# A minibinder for a NifU-family FeS assembly protein

The target is the SUF system FeS assembly protein, NifU family, from unclassified Planktothrix.

Target sequence: MNFPPSQRHISQQVILEHAQKPRHRGKTNPIHLSQEQNNPYCGDIVQLTIELDSTGDLIKDIKFEGRGCAVSMASADLMAEVLRGKTITESLLIIQDFLNLIQGNYQFNQPFEKLNVFTTIVQFPIRMKCAALSWSTLETALKSYLHNPILIECERRSHLSS

Starting binder: GPSPEEALERMGISPKVIEYFKEFLRQKGITEKDMSNPEIAREVLDYLLFTEEEIEEFFELLRQ

The predicted pose of the binder on its target:
């Protein structure tokens, strides 16, 4: 499926902006969850840190580090931007919708329609894995946390890492 | 022939994307002479998310 040149150029501009001038690069303080994954196909690496609220249910902040192509870095920055303030359950649903979007099976409505920029860029198979990397990294971290939430209990009790 | 920047302008590439192109070249130390090398130019344009059709148009313009 080909998109009009103006639509594709707008998507290109948004992606390059987030890749070159990310707003969410760094590490959270404190760090409640941490996860790293790489794309063995092209060598991209994404490292996520996540701050949760005191209940352990809400993502207060997400930040990323890493190296990779413009798509993977922009995807991480946009993911952090849209998932701040969401619950873990909401975030897992949105992650699934994003993975469907890059497969051509979904389109976001407000307030997430900025993520639709990846539809025009990731129709090429090589770039689909770049777009997915940060989202699958976050999914792994959140699912691991749901299976073992003791990490938040330890942090709350001591305000110390163990 | 036109410079790489002028070629992108003639293709109708937005000023913001051209700004990111220029910044990328500066940060990587890639000169306009380097961009006459097809392998280097293709790698740069691919990183910056240009399509194969746009990459071909870029080269056609540089040859003028």
């Amino acid at each position: 499926m080909n998109f009009p040149p103006s639509q594709r150029h707008i998507s290109q501009q948004v992606i390059l902006e987030h890749a070159q001038k990310p707003r969410h690069r760094g590490k959270t303080n404190p760090i409640h969850l941490s996860q790293e994954q790489n794309n063995p196909y092209c060598g991209d690496i994404v490292q996520l840190t996540i701050e949760l609220d005191s209940t352990g249910d809400l993502i207060k902040d997400i930040k990323f580090e890493g190296r990779g192509c413009a798509v993977s870095m922009a995807s991480a920055d946009l993911m952090a931007e849209v998932l701040r303030g969401k619950t873990i359950t909401e975030s897992l649903l949105i992650i699934q919708d994003f993975l469907n979007l890059i497969q051509g099976n979904y389109q976001f409505n407000q307030p997430f329609e900025k993520l639709n920029v990846f539809t025009t860029i990731v129709q090429f198979p090589i770039r689909m894995k770049c777009a997915a990397l940060s989202w699958s990294t976050l999914e792994t971290a959140l699912k691991s946390y749901l299976h073992n939430p003791i990490l938040i209990e330890c942090e709350r009790r001591s305000h110390l890492s163990s | 022939g036109p410079s790489p920047e002028e070629a992108l302008e003639r293709m109708g590439i937005s000023p913001k994307v051209i700004e990111y192109f220029k910044e990328f070249l500066r940060q990587k130390g890639i000169t306009e002479k380097d961009m006459s090398n097809p392998e280097i130019a293709r790698e740069v344009l691919d990183y910056l998310l240009f399509t194969e059709e746009e990459i071909e148009e870029f080269f056609e313009l540089l040859r003028q």

All structures and binding effects here are predictions, drawn from computer-built interfaces rather than measurements.

Step 1. The first mutation is Val17 to Ile, in binder helix 2, where valine rests against the target's Gln12 and Gln13. The variant is predicted to bind more tightly and becomes the working design. Isoleucine keeps those neighbours and reaches target His9, so its extra carbon probably fills spare room.

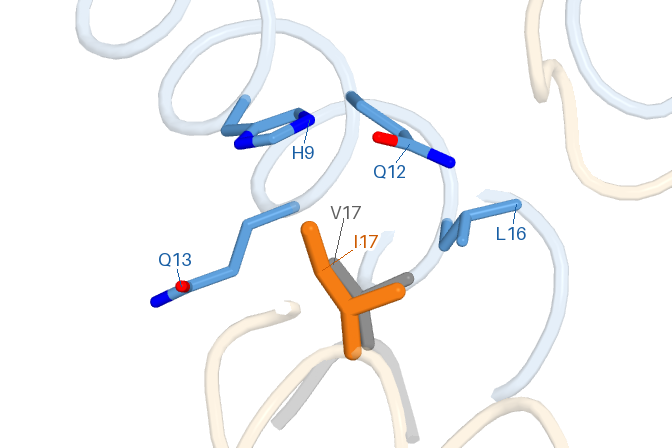
Val17 to Ile beside target His9, Gln12 and Gln13, with the old side chain gray, the new one orange and target residues blue. Each close-up shows one of several predicted models, with close polar atoms joined by dashes; some don't hold up in repeat predictions, and the text doesn't count them.

Step 2. Ser14 to Pro changes a loop residue that grazes target Gln13, while Tyr47 to Glu replaces a helix 4 ring lying against target Cys69 and Ala70. The modelled interface improves, and both are kept. Pro14 meets His9; Glu47 retains Cys69 and hydrogen-bonds to the Ala70 backbone. A stiffer loop or the new bond could be responsible.

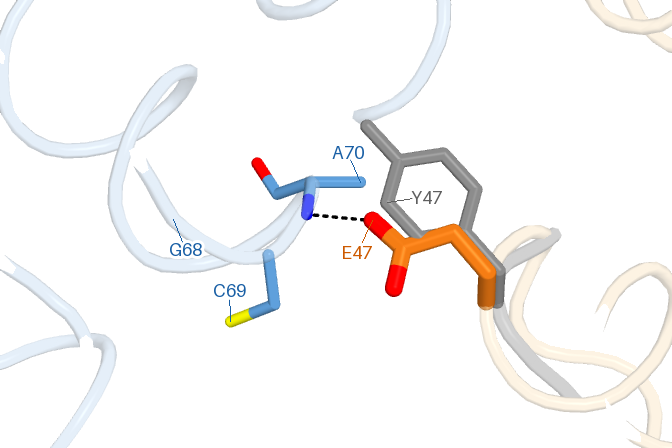
Tyr47 to Glu near target Gly68, Cys69 and Ala70.

Step 3. Phe59 to Leu alters a helix 5 position with no lasting target contact. Predicted binding is essentially unchanged, and Phe59 stays. Leucine also remains clear of the target, which probably explains the indifference.

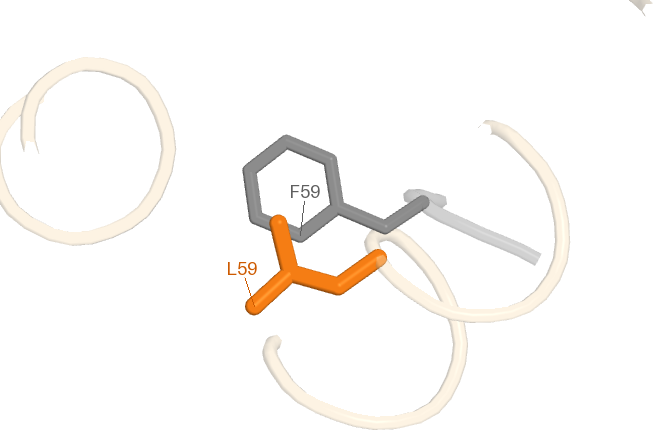
Phe59 to Leu, with no target residue near enough to draw.

Step 4. Lys16 to Met accompanies Phe50 to Gln. The helix 2 lysine leans on target Gln13, and the loop phenylalanine only brushes target Gln12. By the model, this variant is far less likely to bind, and it is dropped. It cannot be placed reliably on the target, so contacts cannot show which mutation is responsible.

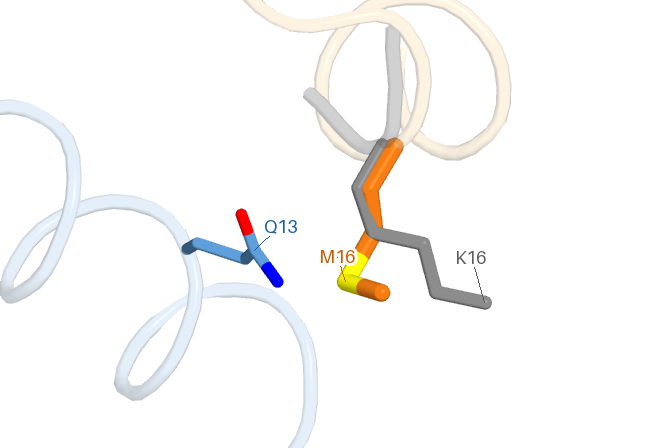
Lys16 to Met near target Gln13, with the variant overlaid on the earlier design's pose.

Step 5. Tyr20 to Leu is paired with Glu54 to Phe. Tyr20, in helix 2, covers the target's Leu16, Glu17 and Gln20; Glu54, in helix 5, forms a salt bridge with target Arg8 and a hydrogen bond with His9. The result is a large predicted loss, and neither is adopted. Leu20 keeps the tyrosine's partners and adds Gln13, whereas Phe54 holds no stable contact, making the broken polar links the likelier cause.

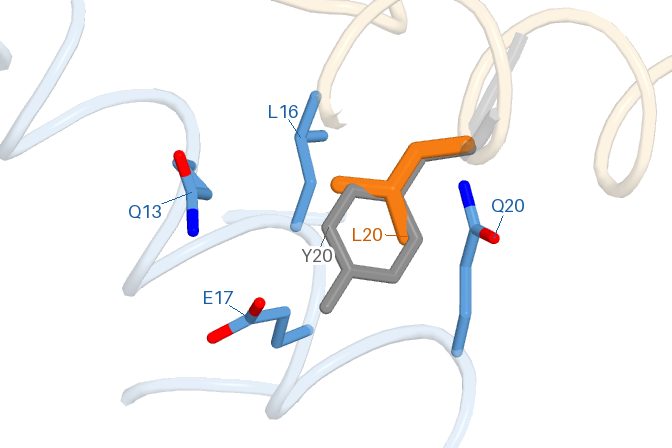
Tyr20 to Leu among target Gln13, Leu16, Glu17 and Gln20.

Step 6. Ile17 to Val and Glu54 to Asp shorten two side chains that touch target His9, the second also pairing with Arg8. The variant underperforms in silico and is set aside. Val17 loses His9, although binder Ile13 now touches it, and Asp54 keeps both polar links. Undoing step 1 may suffice to explain the decline, leaving aspartate's own effect uncertain.

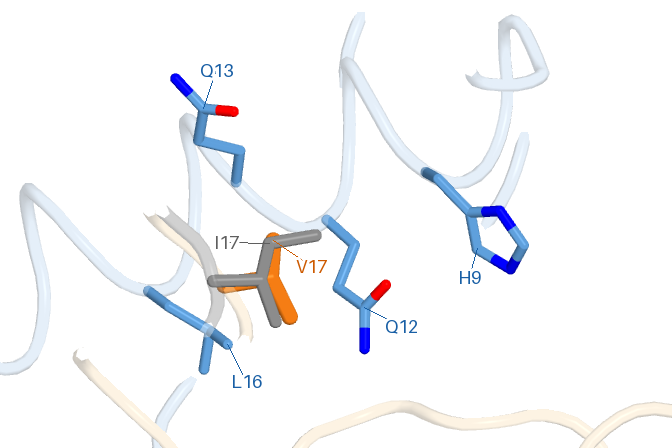
Ile17 to Val beside target His9, Gln12 and Gln13.

Step 7. Tyr20 to Leu now stands alone, replacing the ring over target Leu16, Glu17 and Gln20. It outperforms the working design in silico and takes its place. Leucine adds Gln13 and preserves a backbone hydrogen bond with Gln20. Elsewhere, binder Glu23 meets Gln20, and binder Leu49 gains target Phe124 and a backbone hydrogen bond with Gln12. The smaller side chain may let the binder settle closer. This result also points to Phe54 as the liability in step 5.

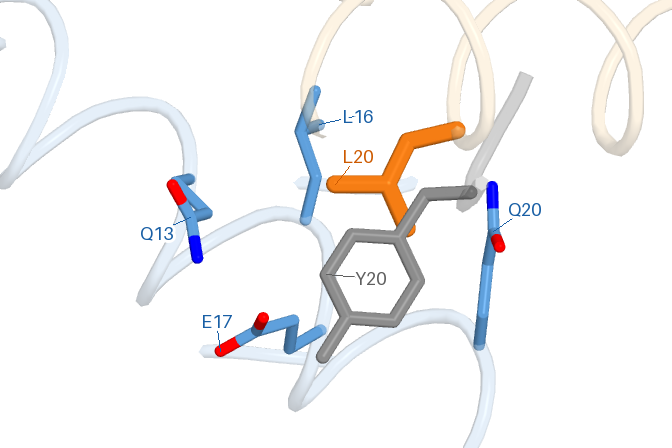
Tyr20 to Leu against target Gln13, Leu16, Glu17 and Gln20.

Step 8. Glu54 to Tyr exchanges the acidic partner of target Arg8 and His9 for an aromatic ring. The modelled interface deteriorates sharply, so glutamate stays. Tyrosine rests on His9 but forms neither polar link, and the contacts that Glu23 and Leu49 gained in step 7 vanish. A neutral ring apparently cannot replace a carboxylate facing arginine.

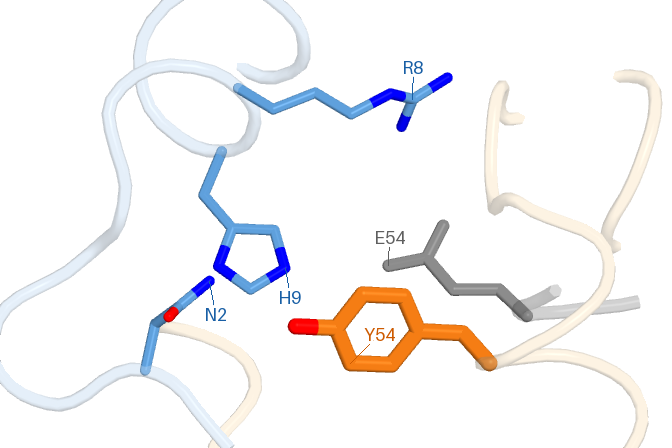
Glu54 to Tyr near target Asn2, Arg8 and His9.

Step 9. Glu23 to Asp shortens a helix 2 residue touching target Gln20, and Phe50 to Leu removes a ring that skims target Gln12 and Phe124. The pair is predicted to bind more weakly and is discarded. Asp23 scarcely reaches Gln20, Leu50 only grazes Gln12, and binder Leu49 loses Phe124 and its hydrogen bond with Gln12. Either mutation could have loosened the fit.

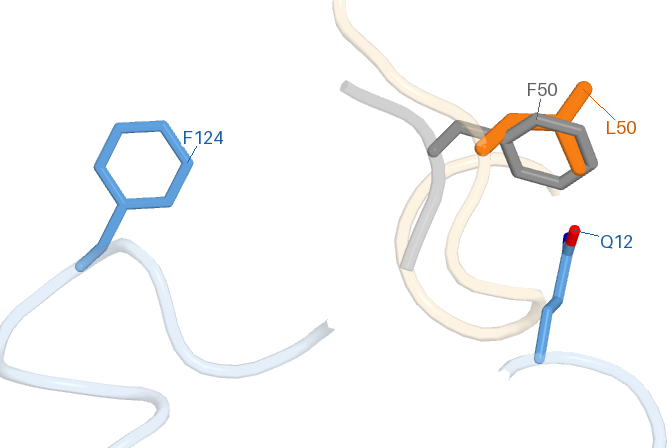
Phe50 to Leu near target Gln12 and Phe124.

Step 10. Asp46 to Ser, in helix 4, comes with Phe50 to Trp. The aspartate forms a salt bridge with target Arg127, while the phenylalanine lightly touches Gln12 and Phe124. A large predicted loss rules the pair out. Ser46 has only a backbone hydrogen bond with Arg127, and Trp50 merely brushes Gln12. Lost charge and added bulk are both plausible causes.

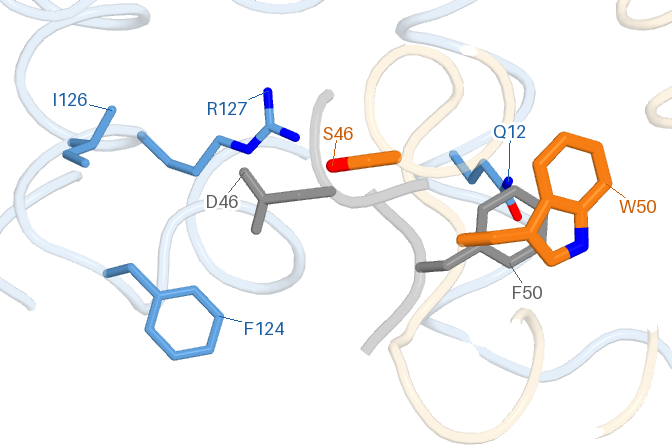
Asp46 to Ser and Phe50 to Trp near target Gln12, Phe124 and Arg127.

Step 11. Leu49 to Trp is combined with Glu54 to Gln, at the partner of target Arg8 and His9. Leu49, in a loop, nestles among the target's Ile15, Val71, Ile121 and Phe124, with backbone hydrogen bonds to Arg8 and Gln12. The model finds the variant much less likely to bind, and it is rejected. No dependable binding position emerges; crowding of the pocket, the missing charge or both may be responsible.

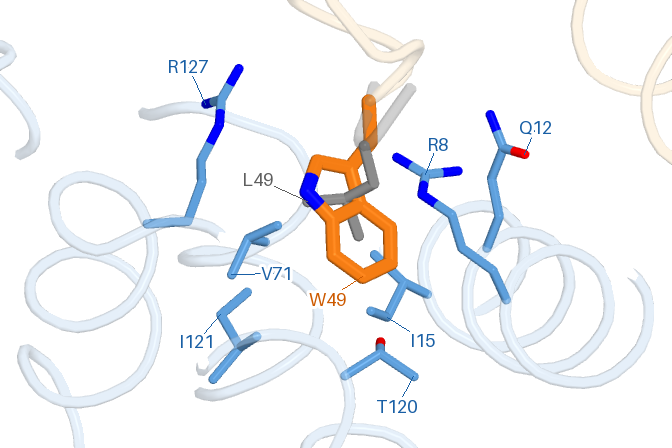
Leu49 to Trp near target Ile15, Val71, Ile121 and Arg127.

Step 12. Leu49 to Tyr, by itself, changes the occupant of that hydrophobic pocket. Predicted binding is far weaker, and leucine remains. Tyrosine reaches target Ala70 and Arg127 and hydrogen-bonds to the Val71 backbone, but gives up Ile15, Phe124 and the bond with Gln12. The long ring seems unable to sit where leucine does.

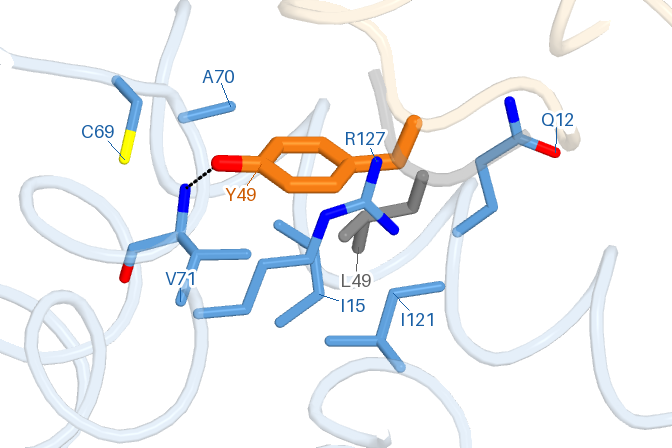
Leu49 to Tyr among target Ala70, Val71, Ile121 and Arg127.

Step 13. Leu49 to Ile keeps the size of the side chain facing target Ile15, Val71, Ile121 and Phe124 but moves its branch. The modelled interface deteriorates, and the mutation is not kept. Isoleucine holds Ile15 and Val71 and adds Leu16, yet loses Ile121, Phe124 and the Gln12 bond. Branching nearer the backbone probably suits the pocket less well.

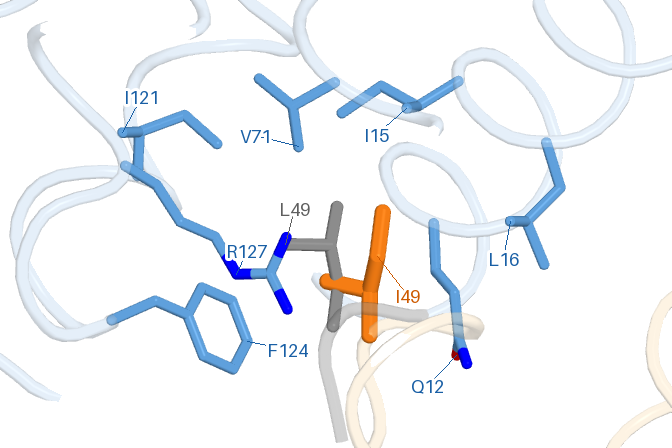
Leu49 to Ile near target Ile15, Leu16, Val71 and Ile121.

Step 14. Leu49 to Ala trims the same pocket residue to a methyl group. This brings a predicted loss, though a milder one than tyrosine, and the working design stands. Of the pocket lining, alanine touches only target Ile121, and binder Glu47 loses its bond to Ala70. Underfilling the space appears less costly than overfilling it.

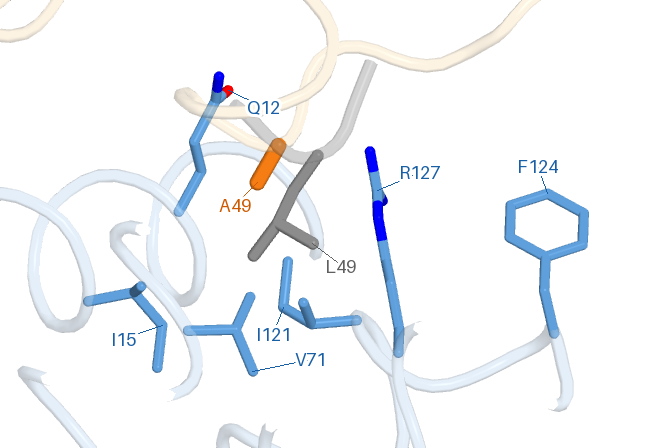
Leu49 to Ala near target Ile15, Val71, Ile121 and Phe124.

Step 15. Leu49 to Phe offers the pocket around target Val71 and Ile121 a purely hydrophobic ring. The variant underperforms badly in silico and is dropped. Phenylalanine spreads onto Leu16, Ala70 and Arg127, but loses Phe124 and the Gln12 hydrogen bond. Broader contact need not mean better fit, and tyrosine's difficulty was probably its ring more than its hydroxyl.

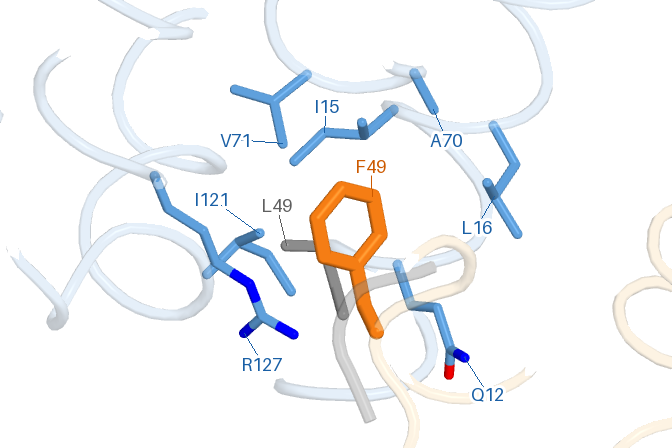
Leu49 to Phe among target Ile15, Ala70, Val71, Ile121 and Arg127.

Step 16. Leu20 to Met changes the residue spanning target Gln13, Leu16, Glu17 and Gln20, while Glu54 to Gln neutralizes the partner of Arg8 and His9. The pair is predicted to bind much more weakly, so neither is retained. Methionine keeps leucine's contacts; glutamine still bonds to His9 but loses the salt bridge. As in steps 5 and 8, the missing charge is the leading suspect, though methionine may contribute.

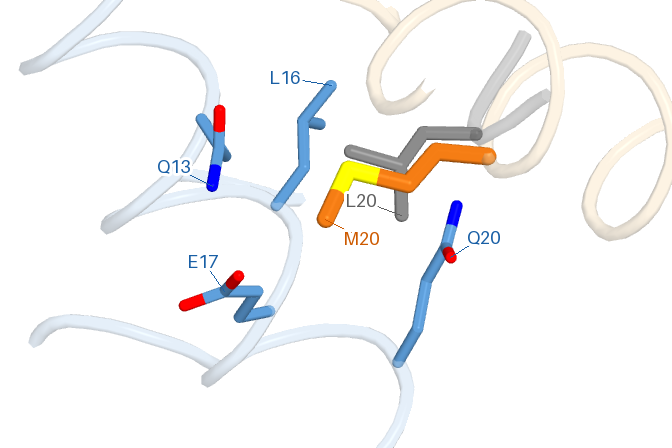
Leu20 to Met beside target Gln13, Leu16, Glu17 and Gln20.

Step 17. Phe50 to Asn puts a small polar group where the ring skims target Gln12 and Phe124. The variant is far less likely to bind, by the model, and Phe50 stays. No trustworthy placement is found. Such slight contacts do not explain the loss; the ring may instead support the loop carrying Leu49, which could also account for step 4.

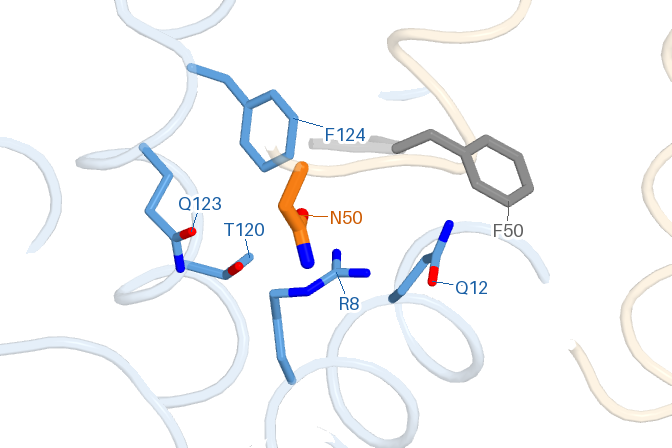
Phe50 to Asn near target Gln12 and Phe124, with the variant overlaid on the earlier design's pose.

The best design overall is that of step 7, carrying Ser14 to Pro, Val17 to Ile, Tyr20 to Leu and Tyr47 to Glu. It is predicted to bind far more tightly than the starting binder, and its interface is modelled with confidence.

Final binder: GPSPEEALERMGIPPKIIELFKEFLRQKGITEKDMSNPEIAREVLDELLFTEEEIEEFFELLRQ

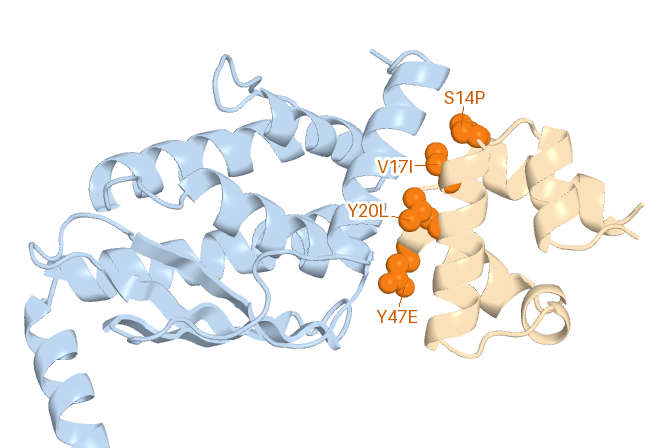
The final complex, with the target pale blue, the binder pale orange and the side chains that differ from the start as orange spheres.

Against this target, the predictions favor leucine at binder position 49, in the pocket formed by the target's Ile15, Val71, Ile121 and Phe124. Aromatic rings fare worst there, and isoleucine and alanine also fall short. Along the target helix from His9 to Gln20, they favor medium-sized aliphatic side chains, with isoleucine at binder position 17 and leucine at 20.

Around these hydrophobic contacts, the predictions favor acids facing the target's arginines. The evidence is strongest for Glu54 opposite Arg8, where every variant with a neutral replacement suffers a large predicted loss. Binder Glu43 and Asp46 both pair with Arg127 in the final model, though neither is tested alone. Pro14 and Glu47 are favored as a pair. Phe50 is best preserved despite its slight contact, and small polar replacements for it are especially to be avoided.